# Designing a nanobody against PurS

The target is phosphoribosylformylglycinamidine synthase subunit PurS from a Thermoplasmata archaeon.

Target sequence: MDPTQRTVRIEVRVSLKPGVMDAEAESVEKALGLLAISPTPVVQTARIYDLEFSGVTVEEARRLAQEAVDRLLANPVVHRVSVRADPG

Starting nanobody, numbered sequentially along the chain: QVQLVESGGGSVQAGGSLRLSCAASGYIEDVNVFGWFRQAPGKEREGVAALQRFTGKTYYADSVKGRFTVSLDNAKNTVYLQMNSLKPEDTALYYCAASEFLTDNYLAPEDYDYWGQGTQVTVSA

Predicted structure:
């Protein structure tokens, strides 16, 4: 692979902290119960940002993704966030 | 699975220094945060210091600011806690911890997935 075209993909998964109400998830749980999906699951929602970086190492991509989370992609009061490198 | 092994604990007189080490091994690729915690007899486990692995951002309990420094050697996957100007109230069992998650309080033990066995620090007057 040409180094100038190498890409690194990072998955940022933003979800609500335990104990924070997830109203969308609760609505989905109720609807699944009404549709007789049994046993009815506990539901959680999350937002995924798939970040694709060019011309950086995996370590640098992880650092940049973590900065993006700290500065933009999440509200740390209510969210918890995982950052994972995708094999590509 | 992530394994954490602490070392470097011991006995020291007040005003002295110690450096704790925590060697991380196993599947550590997605570990994003390391933390140091301590527990004195009869007290709850409390956060001491934490470090975001890839940004290098650090966090400290007010009681240790200016005296303790957390750092990471990525090549060795080893986290350090440099403890200076030690006081008798720093006496505790010190634990290393790791988490996959970024959150608002890196000194909260409930947010950490992996824990070491602990290393004892004793500070005499």
């Amino acid at each position: 692979m040409d180094p100038t075209q190498r890409t690194v993909r990072i998955e940022v998964r933003v979800s609500l902290k335990p104990g924070v109400m997830d109203a969308e998830a609760e609505s989905v749980e109720k609807a699944l119960g009404l549709l007789a999906i049994s046993p009815t699951p506990v539901v959680q929602t999350a937002r995924i940002y798939d970040l694709e970086f060019s011309g950086v190492t995996v370590e640098e991509a992880r650092r940049l993704a973590q900065e993006a989370v700290d500065r933009l992609l999440a509200n740390p009061v209510v969210h918890r966030v995982s950052v994972r490198a995708d094999p590509g | 699975q992530v394994q954490l092994v602490e070392s470097g604990g011991g006995s020291v007189q007040a005003g002295g220094s110690l450096r704790l080490s925590c060697a991380a091994s196993g599947y550590i690729e997605d570990v994003n945060v390391f933390g140091w915690f301590r527990q004195a007899p009869g007290k709850e486990r409390e956060g001491v210091a934490a470090l975001q692995r890839f940004t290098g951002k650090t966090y400290y309990a007010d009681s240790v600011k200016g005296r303790f420094t957390v750092s990471l050697d990525n090549a060795k996957n080893t986290v350090y806690l440099q403890m200076n100007s030690l006081k008798p109230e720093d006496t505790a069992l010190y634990y290393c911890a790791a988490s996959e998650f970024l959150t608002d309080n890196y000194l909260a033990p409930e947010d950490y997935d992996y824990w070491g066995q602990g290393t004892q620090v004793t500070v005499s007057a």

All structures and binding outcomes here come from computation, and none has been measured.

## 1. F101W

Phe101, in the binder's CDR3, rests against Arg80 and Ser82 on a target strand. What does tryptophan do in its place?

The mutant is predicted to bind better and becomes the running best. Trp101 keeps those partners and also reaches target Val81, so its larger ring probably helps by covering more of the strand.

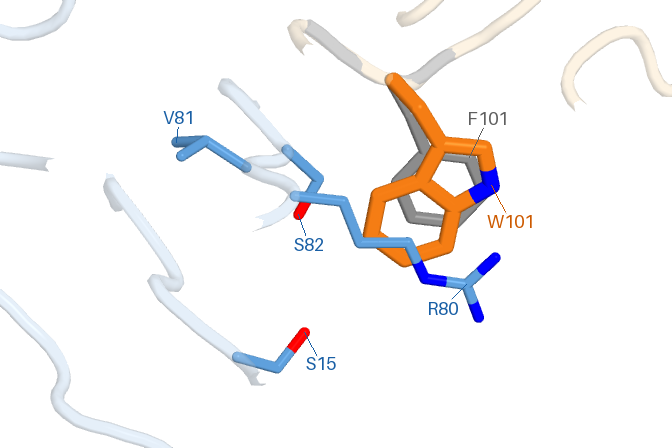
F101W, with the old side chain in gray, the new one in orange, and target Ser15, Arg80, Val81 and Ser82 in blue. Only one of the repeated predictions is pictured each time, with dashes for its possible hydrogen bonds; the discussion ignores those that don't recur across predictions.

## 2. N32R

Binder Asn32, in CDR1, hydrogen-bonds to target Gln66 and the backbone of Val83. How does arginine compare?

It is predicted to bind far worse, so Asn32 stays. The mutant cannot be placed reliably on the target, leaving no contacts to interpret. A long, charged side chain may simply not fit here.

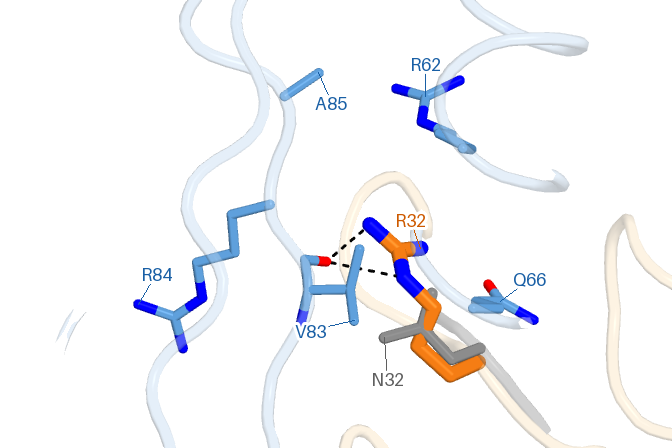
N32R beside target Arg62, Gln66 and Val83.

## 3. D104H

In CDR3, binder Asp104 forms a salt bridge with target Lys17 and touches Pro76, both in loops. What follows from a change to histidine?

The change is expected to reduce affinity and is dropped. His104 contacts target Lys17, Pro76 and Val77, and both it and binder Thr103 hydrogen-bond to the lysine. These additions apparently cannot replace the charge pairing.

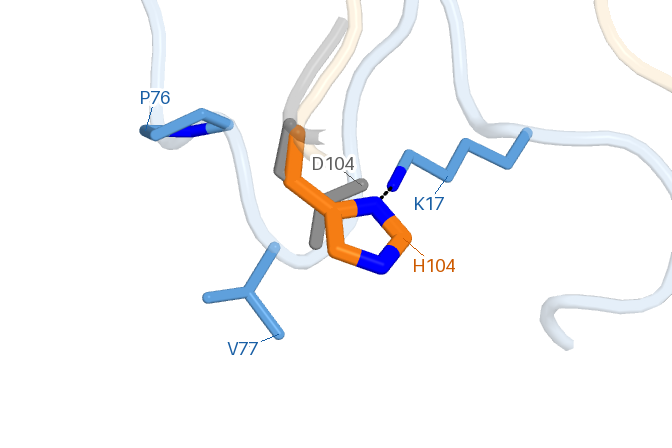
D104H with target Lys17, Pro76 and Val77.

## 4. Q52R

Binder Gln52, in CDR2, hydrogen-bonds to Asp70 on the target helix. What happens with arginine?

This change is predicted to boost binding and joins F101W in the running best. Arg52 makes a salt bridge with target Asp70 and a hydrogen bond to Gln66. Pairing a positive charge with the acid seems to outweigh the loss of binder Lys57's salt bridge to target Glu67.

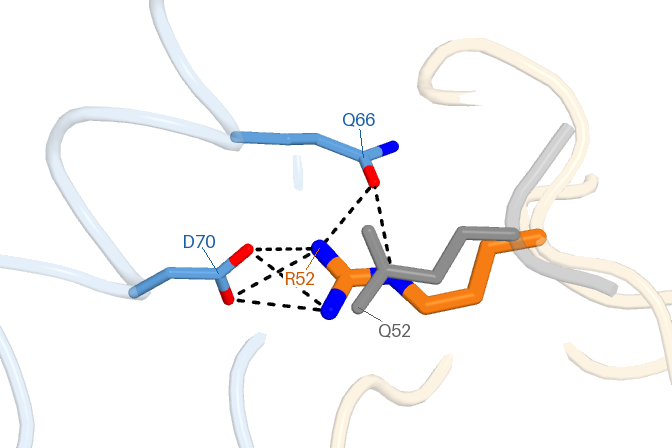
Q52R with target Gln66 and Asp70.

## 5. T55I

Thr55 of the binder's CDR2 lies against target Gln66. How does isoleucine fare?

The mutant is a better predicted binder, and the running best now carries F101W, Q52R and T55I. Ile55 touches target Glu67 as well as Gln66, and the backbone of binder Arg53 gains a hydrogen bond to Gln66. Even polar residues have hydrocarbon stems, which isoleucine may cover more fully.

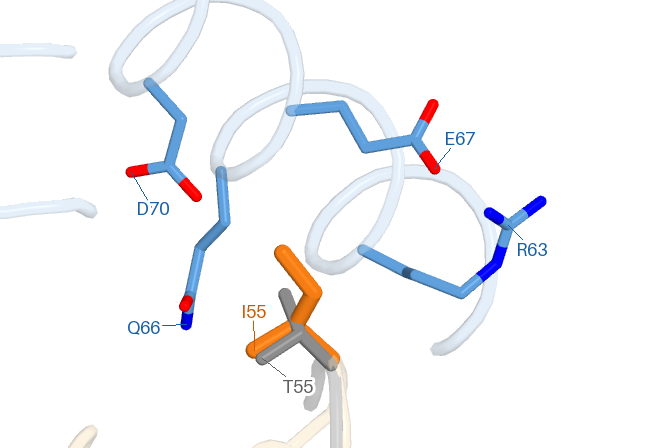
T55I near target Arg63, Gln66, Glu67 and Asp70.

## 6. N32I

What if isoleucine replaces binder Asn32, with its hydrogen bonds to target Gln66 and the Val83 backbone?

Predicted binding is about the same, and Asn32 is kept. Ile32 sits against the same residues without hydrogen bonds, and binder Leu102 gains contact with target Val69. Binder Asp30 loses its bond to target Ala85, and binder Glu100 its hold on target Ser82. Nonpolar contact appears to offset these losses.

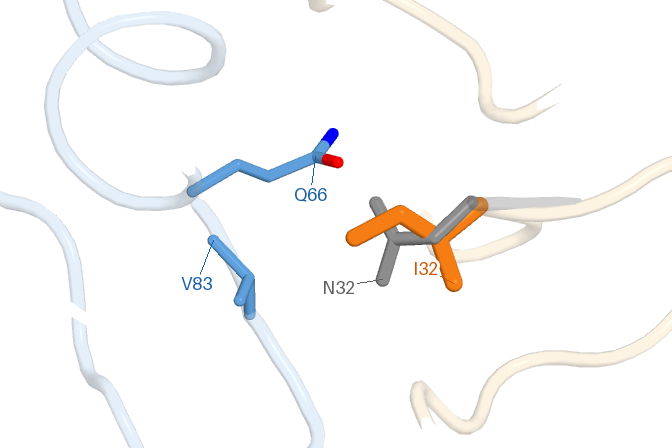
N32I with target Gln66 and Val83.

## 7. L102Y

Binder Leu102, in CDR3, nestles against target Gln66 and Val81 and shares a backbone-to-backbone hydrogen bond with Val81. What does tyrosine do here?

It is predicted to diminish binding sharply, so Leu102 remains. Tyr102 keeps those contacts, reaches target Val83 and hydrogen-bonds to Gln66. However, binder Arg52 and Glu100 lose their hydrogen bonds to target Gln66 and Ser82, respectively. The hydroxyl may be costly to bury and may disturb neighboring bonds.

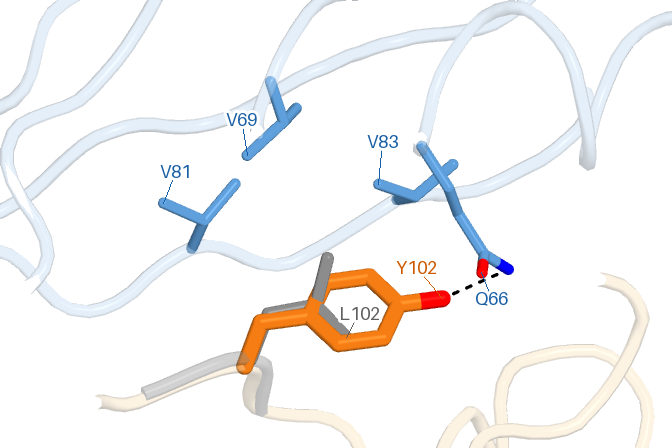
L102Y among target Gln66, Val69, Val81 and Val83.

## 8. D30Y

In CDR1, binder Asp30 forms a salt bridge with target Arg62, touches Arg84 and hydrogen-bonds to the Ala85 backbone. How does tyrosine compare?

The mutant is a poorer predicted binder and is set aside. Tyr30 retains only the contact with target Arg84. Binder Arg53 also loses its bond to target Gln66, and binder Lys57 its bridge to target Asp70. A small acid probably suits this arginine-flanked site better than a neutral ring.

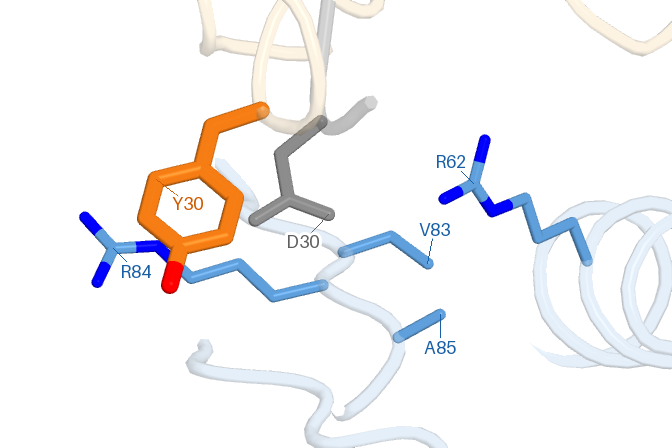
D30Y beside target Arg62, Arg84 and Ala85.

## 9. W101Q

Binder Trp101 covers target Arg80, Val81 and Ser82. What is the effect of glutamine?

The mutant is predicted to bind worse, and Trp101 stays. Gln101 touches only target Arg80, while binder Glu100 loses its contacts with target Ser82. A slim, polar side chain likely offers the strand too little surface.

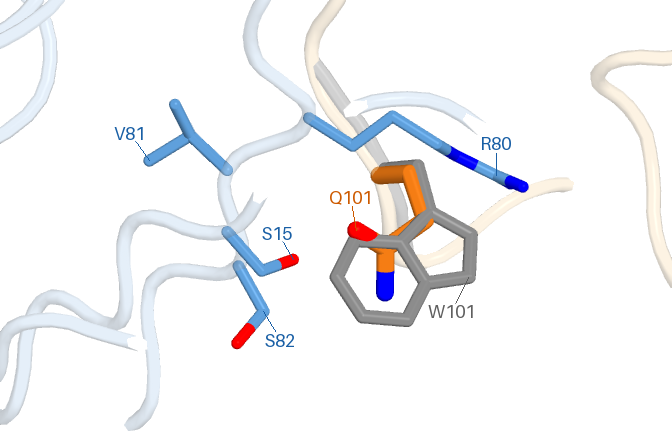
W101Q with target Arg80, Val81 and Ser82.

## 10. L102W

Suppose binder Leu102, lying against target Gln66 and Val81, becomes tryptophan. What results?

Expected affinity hardly moves, so the running best keeps leucine. Trp102 preserves the old contacts, including the backbone bond, and adds target Val69, Ser82 and Val83. Neighboring CDR3 residues gain contacts too. The site evidently has room for a large, mostly nonpolar ring, though the contacts do not explain why it brings no gain.

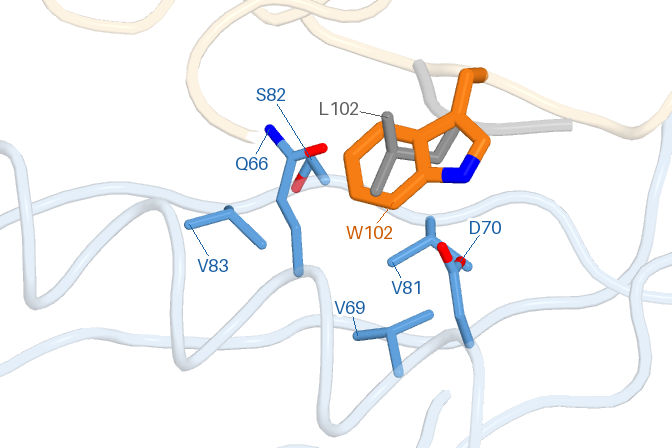
L102W among target Gln66, Val69, Val81, Ser82 and Val83.

## 11. L102V

How does the shorter valine fare where binder Leu102 meets target Gln66 and Val81?

It is expected to reduce affinity and is not kept. Val102 holds the backbone bond to target Val81 but loses leucine's packing. Being nonpolar seems insufficient without the length to reach the target.

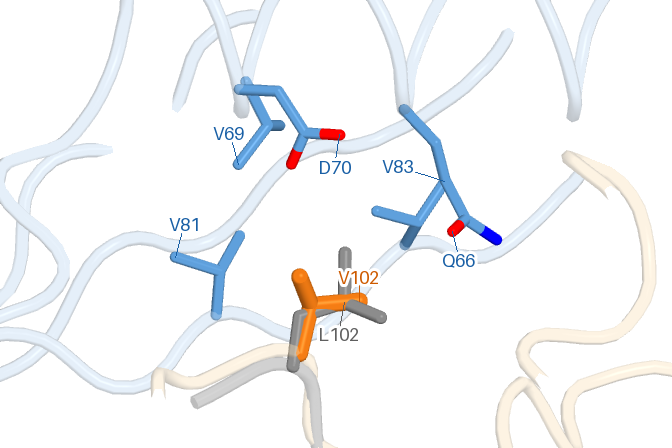
L102V near target Gln66, Val69, Val81 and Val83.

## 12. L102S

What if serine takes the place of binder Leu102 against target Gln66 and Val81?

This mutant is a much poorer predicted binder and is discarded. Ser102 keeps the backbone bond and hydrogen-bonds to target Gln66, but the packing disappears. Binder Arg52 and Arg53 lose their hydrogen bonds to Gln66, although Arg52 still touches it, and binder Asn32 loses its bond to target Val83. Serine probably underfills the site and unsettles the surrounding network.

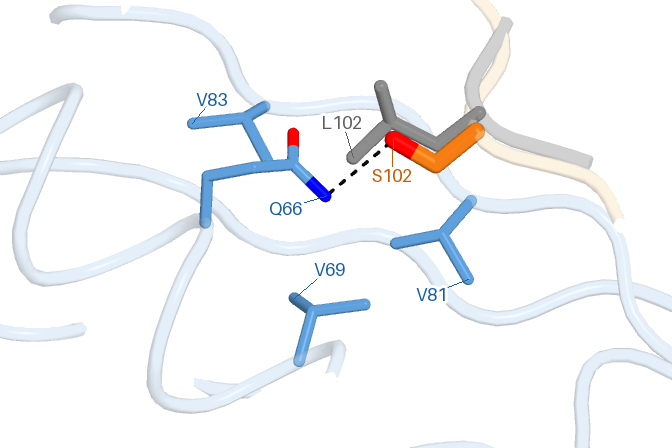
L102S with target Gln66, Val69, Val81 and Val83.

## 13. T103V

Binder Thr103, in CDR3, only grazes target Lys17, Pro76 and His79. What does the similarly shaped valine do?

Predicted binding is essentially unchanged, and Thr103 stays. Val103 leans on target Arg80, while binder Glu100 loses its hydrogen bond to target Ser82. This position seems peripheral, with small gains and losses that cancel.

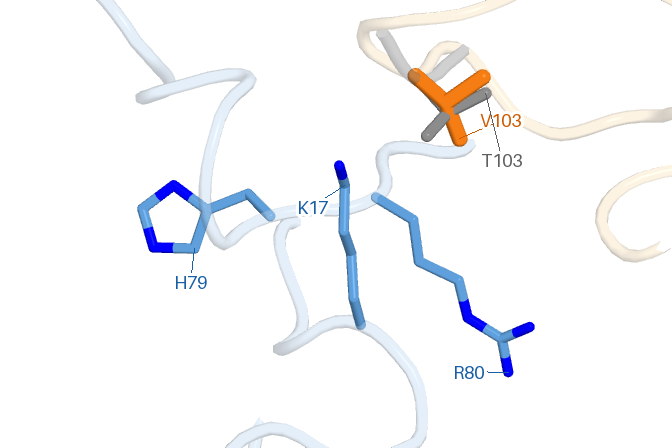
T103V beside target Lys17, His79 and Arg80.

## 14. D104Y

Binder Asp104 pairs with target Lys17 and touches Pro76. How does tyrosine perform?

The change is predicted to diminish binding, so Asp104 remains. Tyr104 still touches target Pro76 but has no salt bridge. As with histidine, losing the negative charge opposite the lysine is the likely cost.

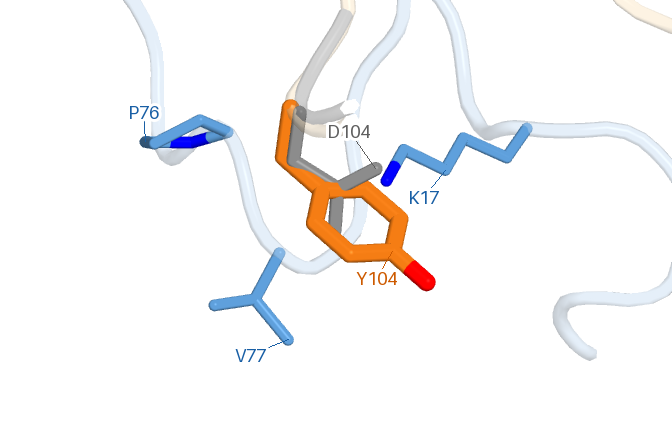
D104Y with target Lys17, Pro76 and Val77.

## 15. L102N

Asparagine is close to leucine in size. What happens when it replaces binder Leu102 beside target Gln66 and Val81?

The mutant is predicted to bind far worse and is dropped. Asn102 retains the backbone bond but trades the packing for a hydrogen bond to target Gln66. Binder Arg53 and Glu100 lose their bonds to target Gln66 and Ser82, respectively. Given the similar size, polarity is the probable cause.

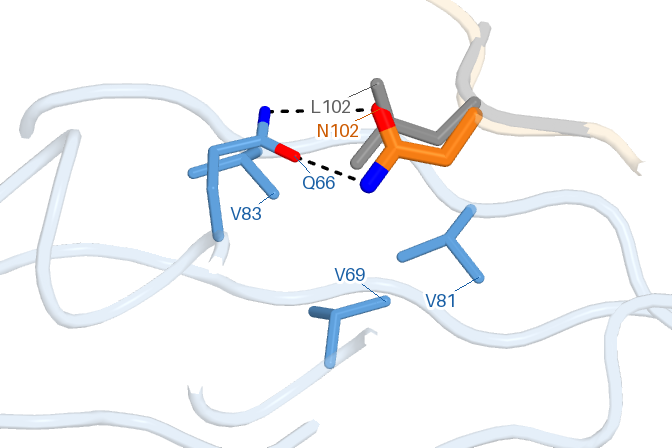
L102N among target Gln66, Val69, Val81 and Val83.

## 16. K57R

Binder Lys57, in CDR2, forms a salt bridge with target Asp70. How does arginine compare?

The two are predicted to bind about equally, and Lys57 is retained. Arg57 makes the same bridge, suggesting that either positive side chain serves.

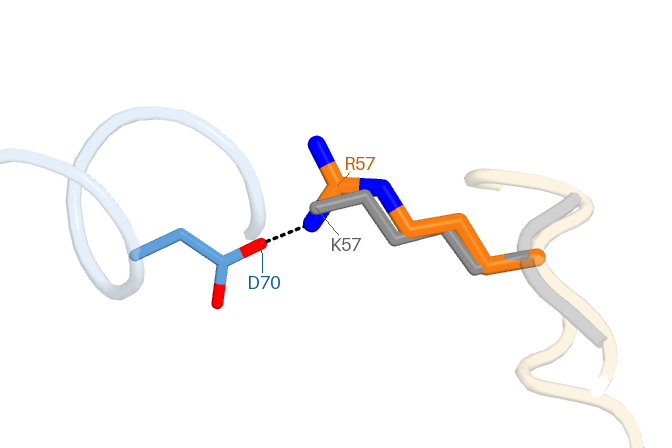
K57R with target Asp70.

## 17. L102K

What does lysine do in place of binder Leu102, next to target Gln66 and Val81?

It is expected to reduce affinity greatly, and leucine stays. The modelled complex is too uncertain to show contacts. Burying a charge beside the target's valines would plausibly be costly, in keeping with the other polar replacements.

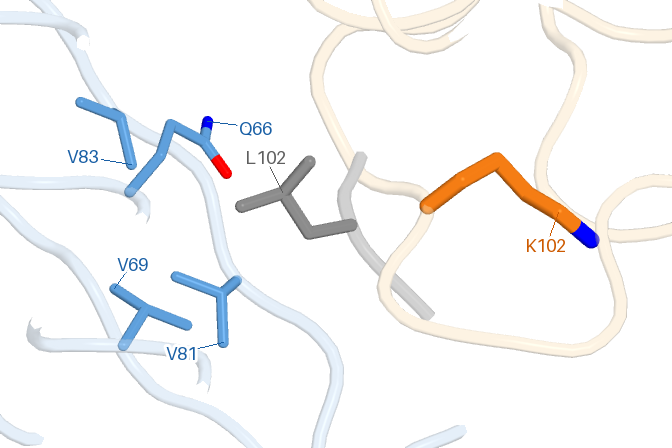
L102K near target Gln66, Val69, Val81 and Val83.

## 18. I55L

Binder Ile55 lies across target Gln66 and Glu67. What follows from switching to its isomer, leucine?

There is little change in predicted binding, so Ile55 is kept. Leu55 touches only target Gln66. Nonpolar bulk here may therefore matter more than the particular contact with Glu67.

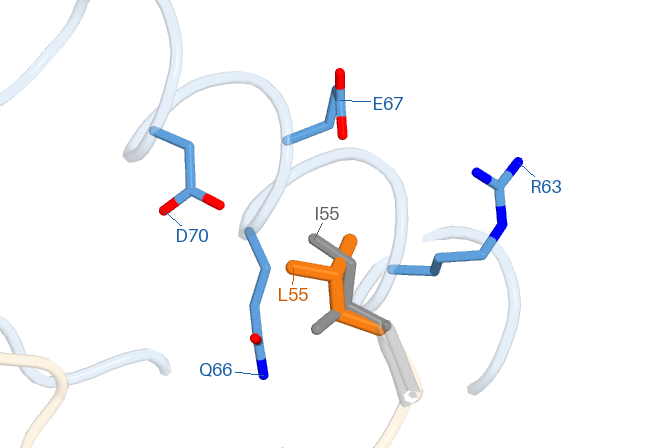
I55L beside target Arg63, Gln66, Glu67 and Asp70.

## 19. W101Y

How does tyrosine fare where binder Trp101 spans target Arg80, Val81 and Ser82?

The mutant is a comparable predicted binder, and Trp101 stays. Tyr101 touches target Arg80 and Ser82 but not Val81. Binder Leu102 gains contact with target Val69, while binder Glu100 lets go of target Ser82. Tyrosine may supply enough flat surface, though its own contacts do not distinguish it from phenylalanine.

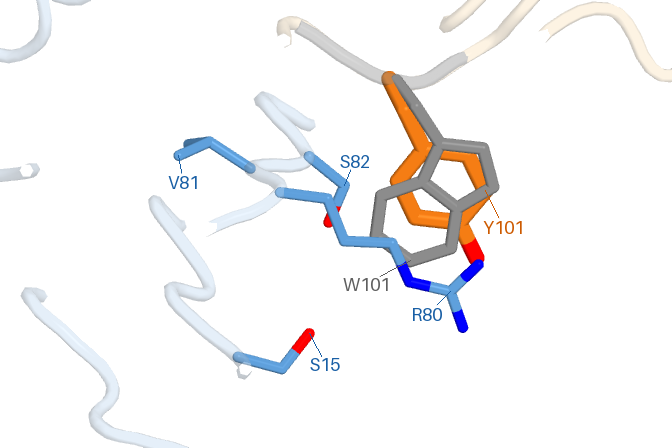
W101Y with target Arg80, Val81 and Ser82.

## The overall best design

The best design carries Q52R, T55I and F101W. It is predicted to bind far better than the starting nanobody, with moderate confidence in the modelled interface.

Final sequence: QVQLVESGGGSVQAGGSLRLSCAASGYIEDVNVFGWFRQAPGKEREGVAALRRFIGKTYYADSVKGRFTVSLDNAKNTVYLQMNSLKPEDTALYYCAASEWLTDNYLAPEDYDYWGQGTQVTVSA

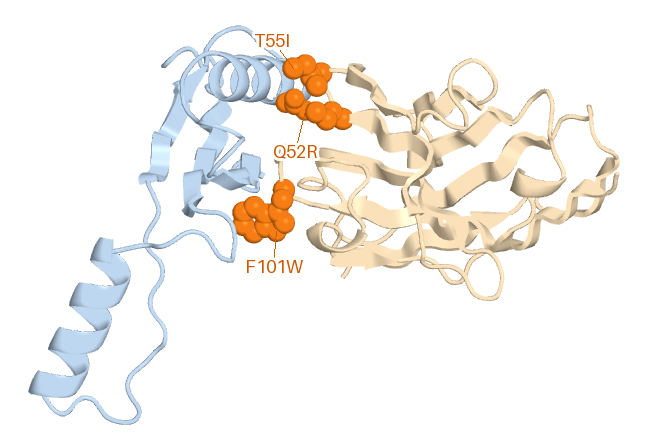
The final complex, with the target in pale blue, the binder in pale orange and the changed side chains as orange spheres.

## What this target wants from a binder

Along the target strand, the predictions favor a large aromatic residue at binder position 101, either tryptophan or tyrosine. At binder position 102, between that strand and the helix, they favor a hydrophobic side chain with enough reach, either leucine or tryptophan. Along the helix, they favor binder Arg52 and lysine or arginine at 57 facing target Asp70, with isoleucine or leucine at 55.

They also favor keeping binder Asp30 and Asp104 opposite target Arg62 and Lys17, respectively, and they accept asparagine or isoleucine at binder position 32. Binder Glu29, Phe54, Asn74 and Glu100 contribute contacts, as does the Arg53 backbone, but their preferences are untested.

The predictions argue against replacing those aspartates with rings, against arginine at 32 and against glutamine at 101. At 102, valine appears too short, and tyrosine, serine, asparagine and lysine are all expected to reduce affinity greatly, even where they add a hydrogen bond of their own.